# Substitutions in an antibody Fv modelled against a KANL3/Tex30 hydrolase-like domain

A protein surface made largely of loops, with acidic and basic side chains side by side, poses a difficult chemical problem: water already satisfies its polar groups, and a binder must compensate for each one it buries. Such a site was addressed here on a KANL3/Tex30 alpha/beta hydrolase-like domain-containing protein from Gammaproteobacteria. All structures and binding outcomes were computational estimates, and none was measured.

Target sequence: MAVGGKSMGGRMASLIADELQVDALVCLGYPFYAVGKPEKPRVAHLAELKTPALIIQGERDALGNRESVAGYTLSSAIELHWLRTANHDLKPLKVAGISHDQCLVESAQVIARFLRI

Starting Fv: VH: EVQLQESGPSLVKPSQTLSLTCSVTGDSITTSSPSWIRKFPGNKLEYMGYISQSGKINYHPSLKSRISITRDTSKNQHYLQLSSVTTEDTATYYCANNLMEYWGEGTLVTVSA VL: DIVLTQSPATLSVTPGDSVSLSCRASQSVGRRFHWYQQKSHESPRLLIKYAHRLESGIPSRFSGSGSGTDFTLSINSVETEDFGMYFCQQWRNNQYTFGGGTKLEIK

Folding the sequences together gives this model.
């Protein structure tokens, strides 16, 4: 059984995944911190996470951008997949040459591979 | 670059308490939850237990009545106590980080009269 | 209790051979499963995490396969530094157990 969700739903799932002993955790647009407060991340439980987890994150996500998240201590159970230029809604910048639909397809492909389906 | 190092006596008498310290150094070590593992003569590994950052305990069921794992986060140290030891507790004792990616060098503890 | 049974207990090979080491779980462990190497006088070294993920710094000749109850560690073209002990580990339901090990030795 896999659990997960978008944004806060993913965070709530991450808090119970180990206790429930689920097979996998999948989060999209994880809210690592409140907007403008990357120095106060809510990641303490993620450092100890043992459940296999995939976080699909936009590089420019206001709640967890690539540069800020690179500085956090996260459990190696977590695989981060970065969507180039994407924001919290997984929408890329137009200049990136990729569409929102392409980001969603990429996400689905990564999830399927992670879950082995 | 997390480093773990076990320390404590190498010889303990039967019926006494084995006490070991795991010292953790490196980057964000305050988020680590070191586990204790031992290796018996004959290459058999046994997980012993851990204490989480929130203080949650997970002990091997066969050791539950004799084991205590505690910590001092201000010193980045975790402590193993195993009471009422016998010669069957002779082993190399390791500490390791979350998911046992990094292991200490290990310390041989012999239980002998 | 989840028991991991490794086979064979000893595997004698010549450098350059390709080999497979087996670990069977008494119950499904999903992907909560690691492979370790331990050489003489060294601490265990993580090789493969979550059954398939090669640990950073481990040579690509190592690979892991399987899920559930049957797991395999493969070494493509064994090198002299690969001789030593190999252990599997699982932690389904917070029950951490190790296999009994496979000794890889020079023929």
């Amino acid at each position: 059984m896999a659990v997960g969700g978008k944004s806060m739903g993913g965070r709530m799932a991450s808090l119970i995944a180990d206790e429930l002993q689920v097979d996998a955790l999948v989060c999209l647009g994880y809210p690592f911190y409140a907007v403008g407060k990357p120095e106060k991340p809510r990641v303490a439980h993620l450092a100890e996470l043992k459940t296999p987890a995939l976080i699909i994150q936009g590089e420019r996500d206001a709640l967890g951008n690539r540069e800020s998240v690179a500085g956090y201590t996260l459990s190696s159970a977590i695989e981060l997949h970065w969507l180039r230029t994407a924001n919290h809604d997984l929408k890329p910048l137009k200049v990136a040459g990729i569409s929102h639909d392409q980001c969603l397809v990429e996400s689905a492909q990564v999830i399927a591979r992670f879950l082995r389906i | 670059e997390v480093q773990l190092q076990e320390s404590g006596p190498s010889l303990v008498k039967p019926s006494q308490t084995l006490s070991l310290t795991c010292s953790v150094t490196g980057d964000s070590i305050t988020t680590s939850s070191p586990s204790w593992i031992r290796k018996f003569p004959g290459n058999k590994l046994e997980y012993m237990g851990y204490i989480s950052q929130s203080g949650k305990i997970n002990y091997h069921p066969s050791l539950k009545s004799r084991i205590s794992i505690t910590r001092d986060t201000s010193k980045n140290q975790h402590y193993l106590q195993l009471s009422s030891v016998t010669t069957e507790d002779t082993a190399t004792y390791y500490c390791a980080n979350n998911l046992m990616e990094y292991w200490g060098e290990g310390t041989l503890v012999t239980v002998s009269a | 209790d989840i028991v991991l049974t490794q086979s064979p207990a000893t595997l004698s090979v010549t450098p350059g051979d390709s080999v497979s080491l087996s670990c069977r779980a008494s119950q499904s462990v999903g992907r909560r499963f690691h492979w370790y190497q331990q050489k003489s006088h060294e601490s265990p070294r993580l090789l493969i995490k979550y059954a398939h993920r090669l640990e950073s710094g481990i040579p690509s000749r190592f690979s892991g396969s399987g899920s559930g109850t049957d797991f395999t560690l493969s070494i493509n073209s064994v090198e002299t530094e690969d001789f030593g002990m190999y252990f599997c580990q699982q932690w389904r339901n917070n029950q951490y157990t190790f296999g009994g090990g496979t000794k890889l030795e020079i023929k």

Residues labelled HC or LC belong to the antibody's heavy or light chain, numbered sequentially along each. Every round applied paired substitutions to the parent, meaning the best design up to that point, and was judged against it.

In the starting model, HC loops met target Ala47, Glu48, Lys50, Ser76 and Ala77. The LC spanned target Gln21, Val22, the Lys50–Pro52 loop, Ser76, Ala77, Glu79 and Phe114.

## Round 1: LC 91 and 92

Changing LC tryptophan 91 to asparagine and LC arginine 92 to tyrosine, both in CDR-L3, increased predicted affinity and gave a new parent. Trp91 had grazed target Gln21 and Lys50, whereas Asn91 grazed only the lysine; position 92 stayed marginally in contact with Gln21. Elsewhere, LC Arg53 gained a hydrogen bond to the target Ala77 backbone. The local contacts did little to explain the improvement.

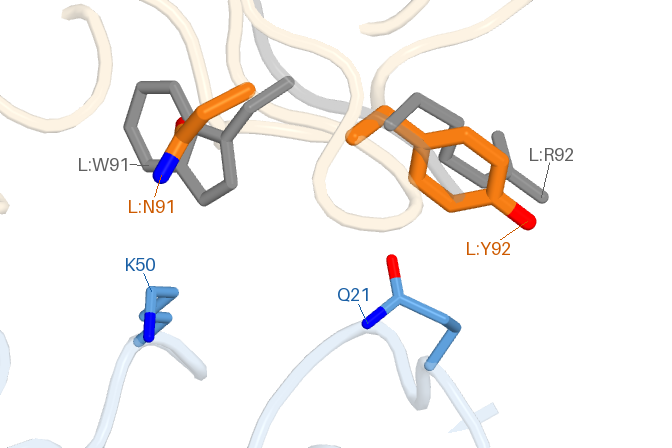
LC Trp91 to Asn and Arg92 to Tyr near target Gln21 and Lys50, with old side chains gray, new ones orange and target residues blue. The close-ups each come from a single predicted structure, whose polar contacts are dashed; the text follows the consensus of the predictions, so the two can differ.

## Round 2: HC 50 and LC 96

HC tyrosine 50 to glutamine, with LC tyrosine 96 to arginine, decreased predicted affinity, so the parent stayed. Both rings had rested against target Lys50. The glutamine hardly reached it, and the arginine placed a positive charge nearby, probably replacing favorable packing with repulsion.

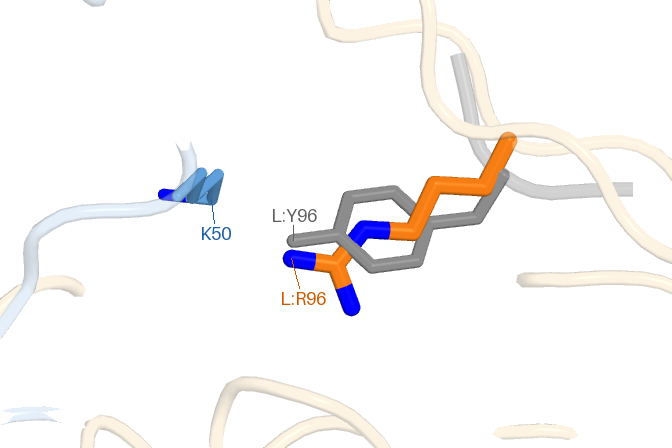
LC Tyr96 to Arg beside target Lys50.

## Round 3: HC 52 and LC 31

With HC serine 52 changed to tyrosine and LC arginine 31 to histidine, predicted affinity fell, and neither was kept. The tyrosine lay more fully against target Glu48, while His31 bonded to target Asp23 in place of the arginine's hydrogen bond to the Phe114 backbone. LC Arg53 now contacted target Phe114 but lost its bonds to the Ser76 and Ala77 backbone, which may have outweighed the gains.

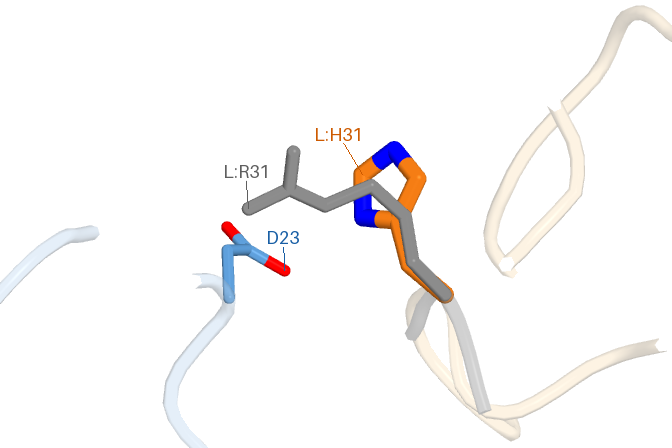
LC Arg31 to His near target Asp23, with the old binder superimposed on the new pose.

## Round 4: LC 50 and 92

LC tyrosine 50 to glycine and LC tyrosine 92 to tryptophan caused a large decrease in predicted affinity and were discarded. The variant could not be placed reliably on the target. Tyr50, in CDR-L2, had hydrogen-bonded to the target Lys50 backbone and covered Pro52 and Ala77, roles glycine's lone hydrogen cannot fill. Its loss seemed the likelier cause, since Tyr92 had only brushed target Gln21.

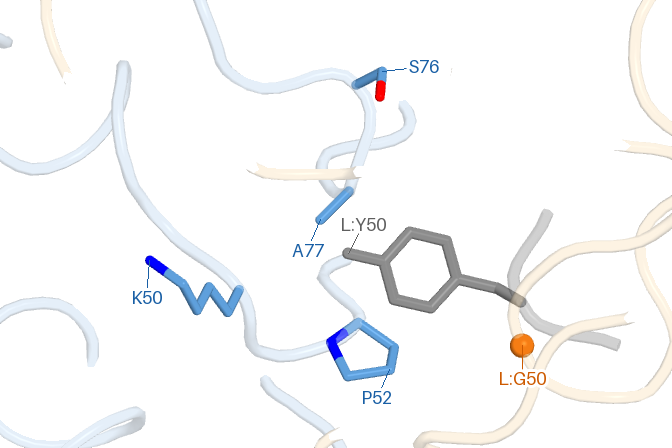
LC Tyr50 to Gly, with target Lys50, Pro52, Ser76 and Ala77.

## Round 5: LC 50 and 96

Replacing LC tyrosine 50 with tryptophan and LC tyrosine 96 with histidine lowered predicted affinity sharply, leaving the parent in place. Trp50 lay against target Lys50, Pro52 and Ala77 but lacked the tyrosine's hydrogen bond. His96 scarcely reached Lys50, and LC Arg53 lost its backbone bonds. Aromatic bulk alone apparently did not suffice.

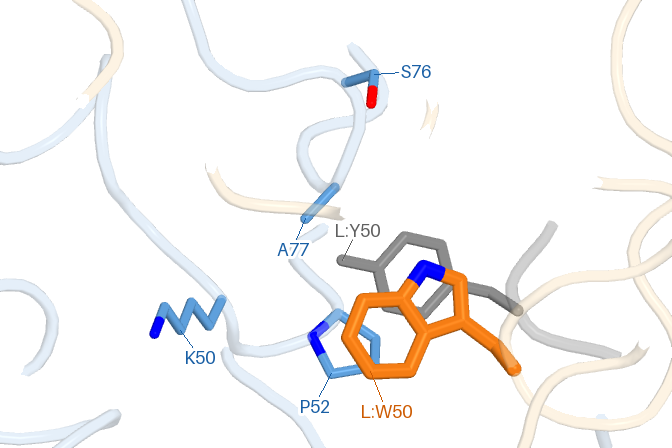
LC Tyr50 to Trp, with target Lys50, Pro52, Ser76 and Ala77.

## Round 6: HC 50 and LC 49

HC tyrosine 50 to phenylalanine and LC lysine 49 to arginine left predicted affinity essentially unchanged and were not adopted. Phenylalanine preserved the contact with target Lys50, suggesting that the hydroxyl was dispensable here. Framework Arg49 hydrogen-bonded to target Ser76, which the lysine had only skimmed, but LC Arg53 lost its bond to the Ala77 backbone.

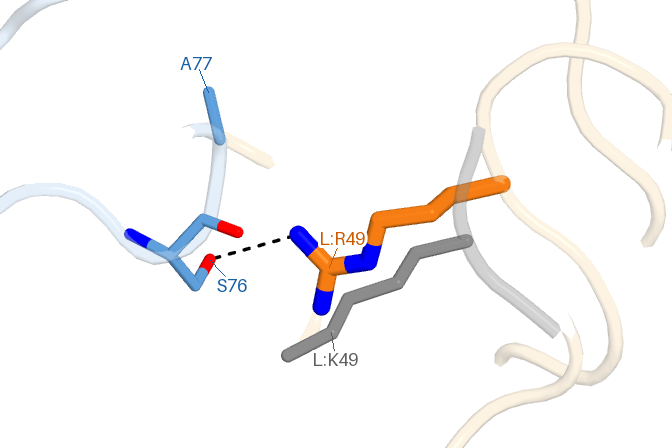
LC Lys49 to Arg near target Ser76 and Ala77.

## Round 7: HC 98 and LC 52

After HC asparagine 98 was changed to phenylalanine and LC histidine 52 to phenylalanine, predicted affinity rose, and this variant became the parent. In CDR-H3, Asn98 had by then only lightly touched target Glu48 and Lys50; the ring settled against both. LC Phe52 met target Arg116, where histidine had made no stable contact. These charged residues have methylene stretches that an aromatic face can cover, so either substitution could have helped.

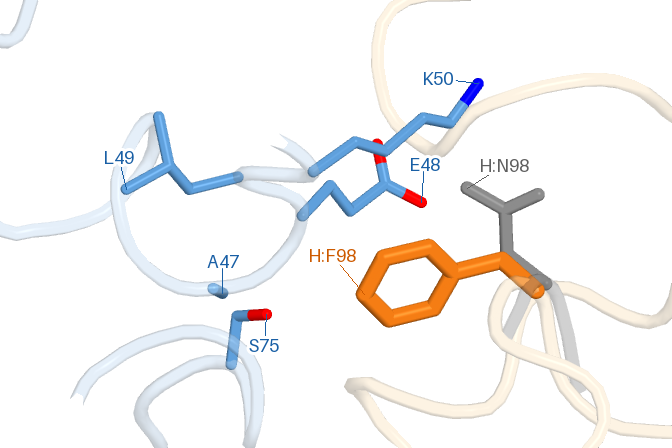
HC Asn98 to Phe, with target Ala47, Glu48, Leu49, Lys50 and Ser75.

## Round 8: HC 54 and LC 50

Combining HC serine 54 to tyrosine with LC tyrosine 50 to valine reduced predicted affinity greatly, and the pair was dropped. No dependable binding geometry emerged. Ser54 had been peripheral to target Glu48, whereas valine lacked the reach and hydroxyl with which Tyr50 had engaged the Lys50 backbone, making it the more plausible cause.

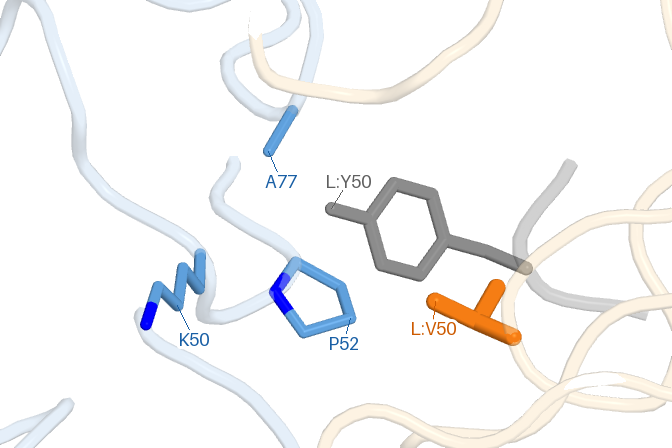
LC Tyr50 to Val near target Lys50, Pro52 and Ala77.

## Round 9: LC 92 and 93

LC tyrosine 92 to asparagine, alongside LC asparagine 93 to threonine, brought a steep decrease in predicted affinity; the parent was retained. Both original residues had lain against target Gln21, with Asn93 also making a backbone hydrogen bond. Asn92 formed hydrogen bonds to Gln21, but Thr93 disengaged, and HC Tyr50 and LC Tyr96 lost hydrogen bonds to target Lys50. The new polar contacts apparently could not offset this wider disruption.

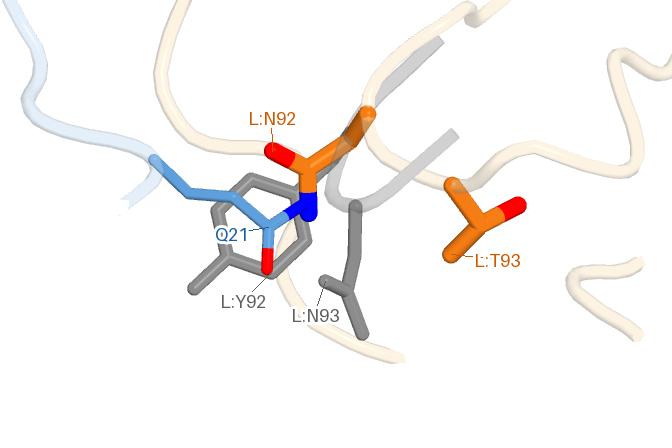
LC Tyr92 to Asn and Asn93 to Thr beside target Gln21.

## Round 10: HC 99 and LC 52

For HC leucine 99 to asparagine and LC phenylalanine 52 to leucine, predicted affinity decreased, and both were rejected. Asn99 traded the leucine's packing against target Lys50 and Ser76 for a hydrogen bond to Ser76, possibly a poor exchange once desolvation was paid for. Leu52 still contacted target Arg116, but LC Arg31 now sat close to that like charge.

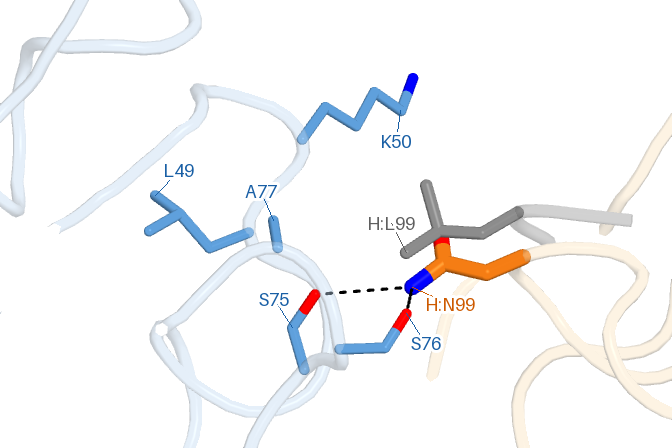
HC Leu99 to Asn, with target Leu49, Lys50, Ser75, Ser76 and Ala77.

## Round 11: LC 52 and 53

LC phenylalanine 52 to tryptophan and LC arginine 53 to leucine lowered predicted affinity and were not carried forward. Tryptophan maintained contact with target Arg116. Leucine, which only brushed target Phe114, could not replace the arginine's hydrogen bonds to the Ser76 and Ala77 backbone, the likelier source of the decline.

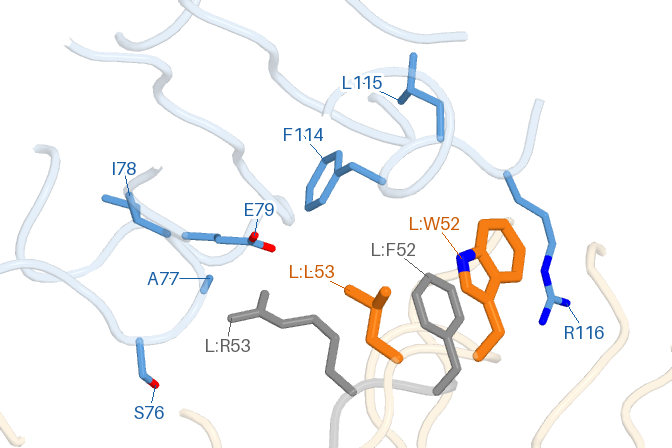
LC Phe52 to Trp and Arg53 to Leu, with target Ser76–Glu79 and Phe114–Arg116.

## Round 12: LC 30 and 32

In CDR-L1, LC glycine 30 to serine and LC arginine 32 to tyrosine increased predicted affinity, establishing the next parent. Ser30 hydrogen-bonded to target Asp23, which glycine had hardly contacted. Tyr32 kept the arginine's bonds to target Thr51 and the Val22 backbone, while exchanging contact with Gln21 for coverage of Lys50, Thr51 and Pro52. Adding a ring without sacrificing those bonds plausibly helped.

Elsewhere, HC Phe98 reached target Leu49 and the LC Asn91 backbone bonded to Lys50, although HC Tyr50, HC Leu99 and LC Asn93 each gave up an interaction.

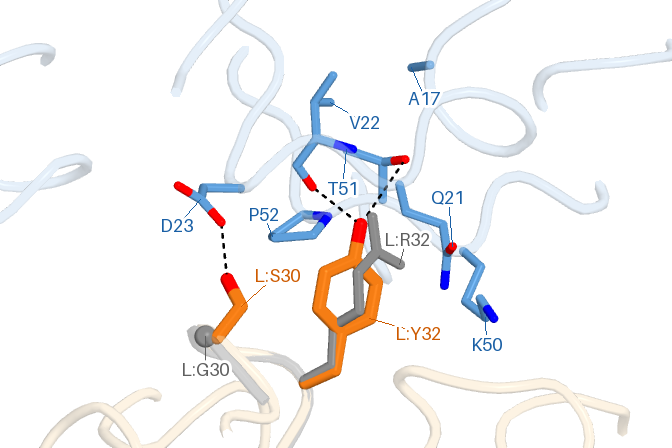
LC Arg32 to Tyr and Gly30 to Ser, with target Ala17, Gln21–Asp23 and Lys50–Pro52.

## Round 13: HC 53 and LC 95

HC glutamine 53 to alanine and LC glutamine 95 to valine made little difference to predicted affinity, so the parent stood. Alanine lost the packing against target Glu48 but kept the backbone hydrogen bond, suggesting that this side chain mattered little. Neither residue at LC 95 engaged the target consistently.

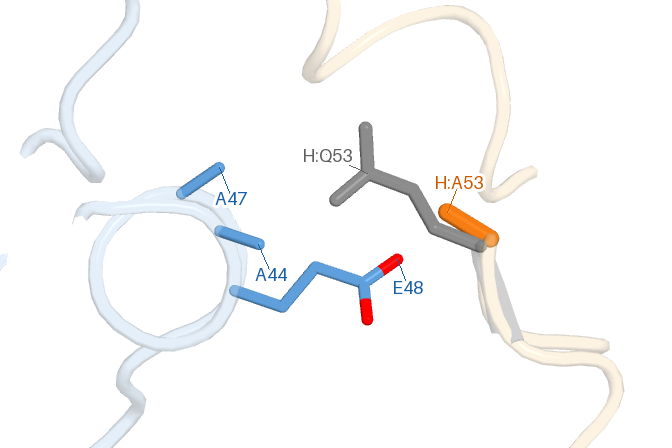
HC Gln53 to Ala near target Ala44, Ala47 and Glu48.

## Round 14: LC 30 and 52

When LC serine 30 became lysine and LC phenylalanine 52 became aspartate, predicted affinity declined, and the variant was set aside. Lys30 bonded to the target Gln21 backbone instead of Asp23. Asp52 replaced aromatic contact with a salt bridge to target Arg116, which LC Arg31 again approached. The ion pair may have repaid too little of its desolvation cost.

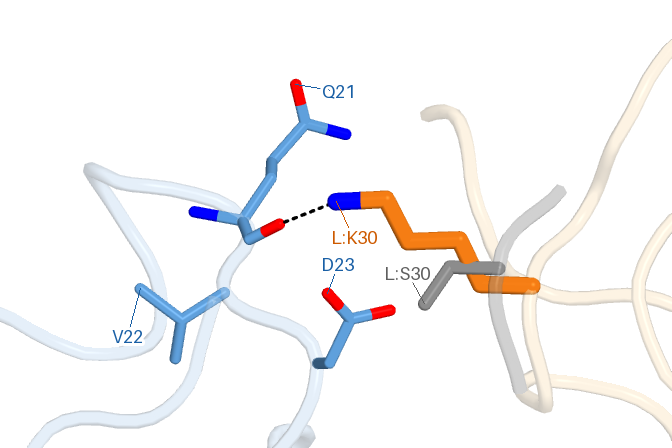
LC Ser30 to Lys near target Gln21, Val22 and Asp23.

## Round 15: HC 33 and 52

HC serine 33 to aspartate and HC serine 52 to glycine held predicted affinity about level and were not retained. Asp33 gained a salt bridge to target Lys50 but set a negative charge beside Glu48, the serine's former hydrogen-bond partner. Position 52 remained marginal. HC Ser54 gained a backbone bond to Glu48 while HC Phe98 and Leu99 lost packing, so the effects may have cancelled.

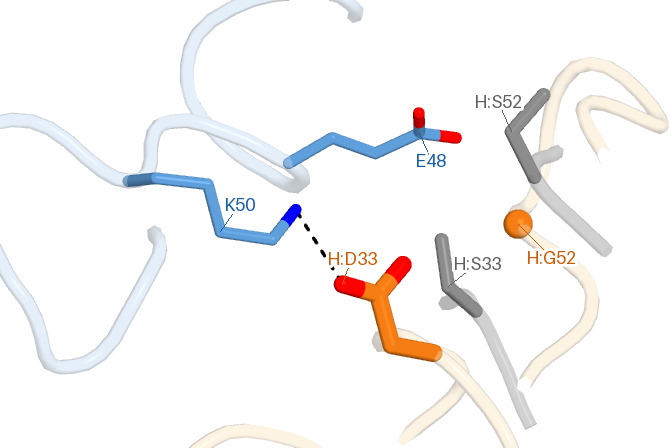
HC Ser33 to Asp and Ser52 to Gly near target Glu48 and Lys50.

## Round 16: LC 32 and 96

LC tyrosine 32 to tryptophan, paired with LC tyrosine 96 to histidine, decreased predicted affinity; the parent remained. Trp32 kept the bond to the target Val22 backbone and extended its packing to Gln21, but lost the bond to Thr51. His96 hydrogen-bonded to target Lys50 in place of lying against it. Either loss could have contributed.

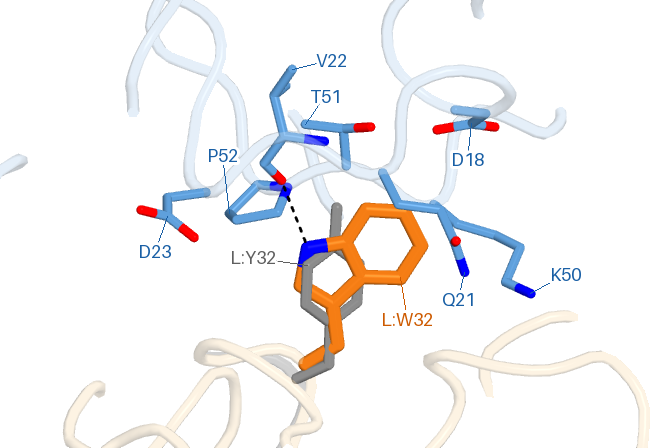
LC Tyr32 to Trp, with target Asp18, Gln21–Asp23 and Lys50–Pro52.

## Round 17: LC 50 and 92

Substituting LC tyrosine 50 to histidine and LC tyrosine 92 to arginine reduced predicted affinity, and neither was adopted. His50 still covered target Pro52 and Ala77 but missed the Lys50 backbone. Arg92 added a bond to the target Gln21 backbone yet lost the one that Tyr92's main chain had made to Lys50. Both thus loosened the modelled hold on that lysine.

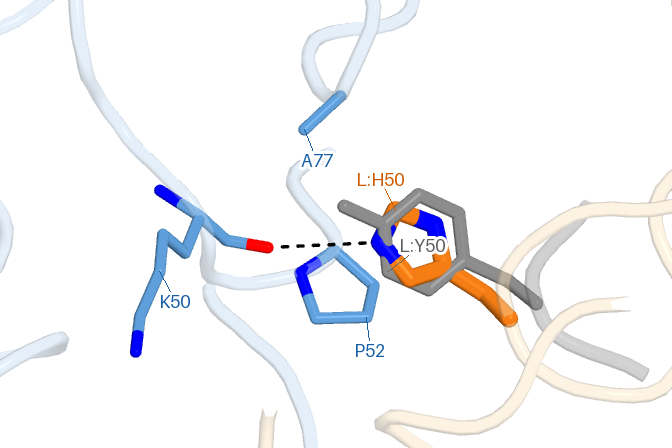
LC Tyr50 to His near target Lys50, Pro52 and Ala77.

## The final design and what the target favors

The round 12 variant was best overall, with a confidently modelled interface and predicted affinity far above that of the starting Fv. It carried HC Phe98 and LC Ser30, Tyr32, Phe52, Asn91 and Tyr92.

Final Fv: VH: EVQLQESGPSLVKPSQTLSLTCSVTGDSITTSSPSWIRKFPGNKLEYMGYISQSGKINYHPSLKSRISITRDTSKNQHYLQLSSVTTEDTATYYCANFLMEYWGEGTLVTVSA VL: DIVLTQSPATLSVTPGDSVSLSCRASQSVSRYFHWYQQKSHESPRLLIKYAFRLESGIPSRFSGSGSGTDFTLSINSVETEDFGMYFCQQNYNNQYTFGGGTKLEIK

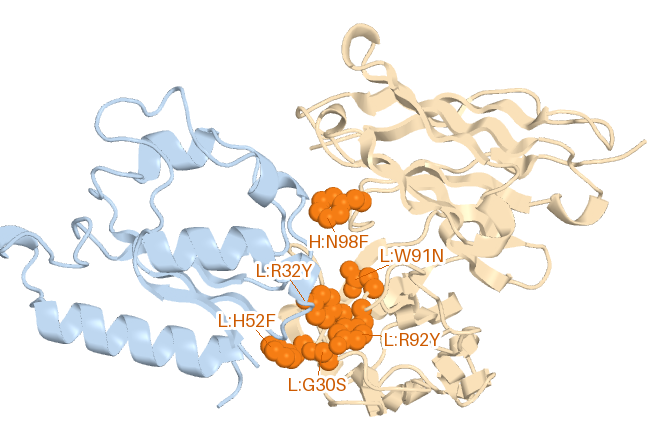
The final complex, with the target pale blue, the binder pale orange and side chains differing from the start as orange spheres.

Because substitutions came in pairs, individual contributions remained inferences. The predictions favored surrounding the target Lys50–Pro52 loop with tyrosines at LC 32, 50 and 96, the first two supplying hydrogen bonds as well as rings. Every variant lacking LC Tyr50 fared worse. Nonpolar contact was favored from HC Phe98 at target Glu48 and Leu49, HC Leu99 at Ala77, LC Phe52 at Arg116 and LC Tyr92 at Gln21. Polar support came from LC Arg53 at the target Ser76–Ala77 backbone and Glu79, LC Arg31 at the Phe114 backbone and LC Ser30 at Asp23, while HC 53 and LC 95 tolerated change.

The predictions argued against placing positive charge beside target Lys50, enlarging rings at the expense of hydrogen bonds, and trading established packing for an isolated hydrogen bond or salt bridge.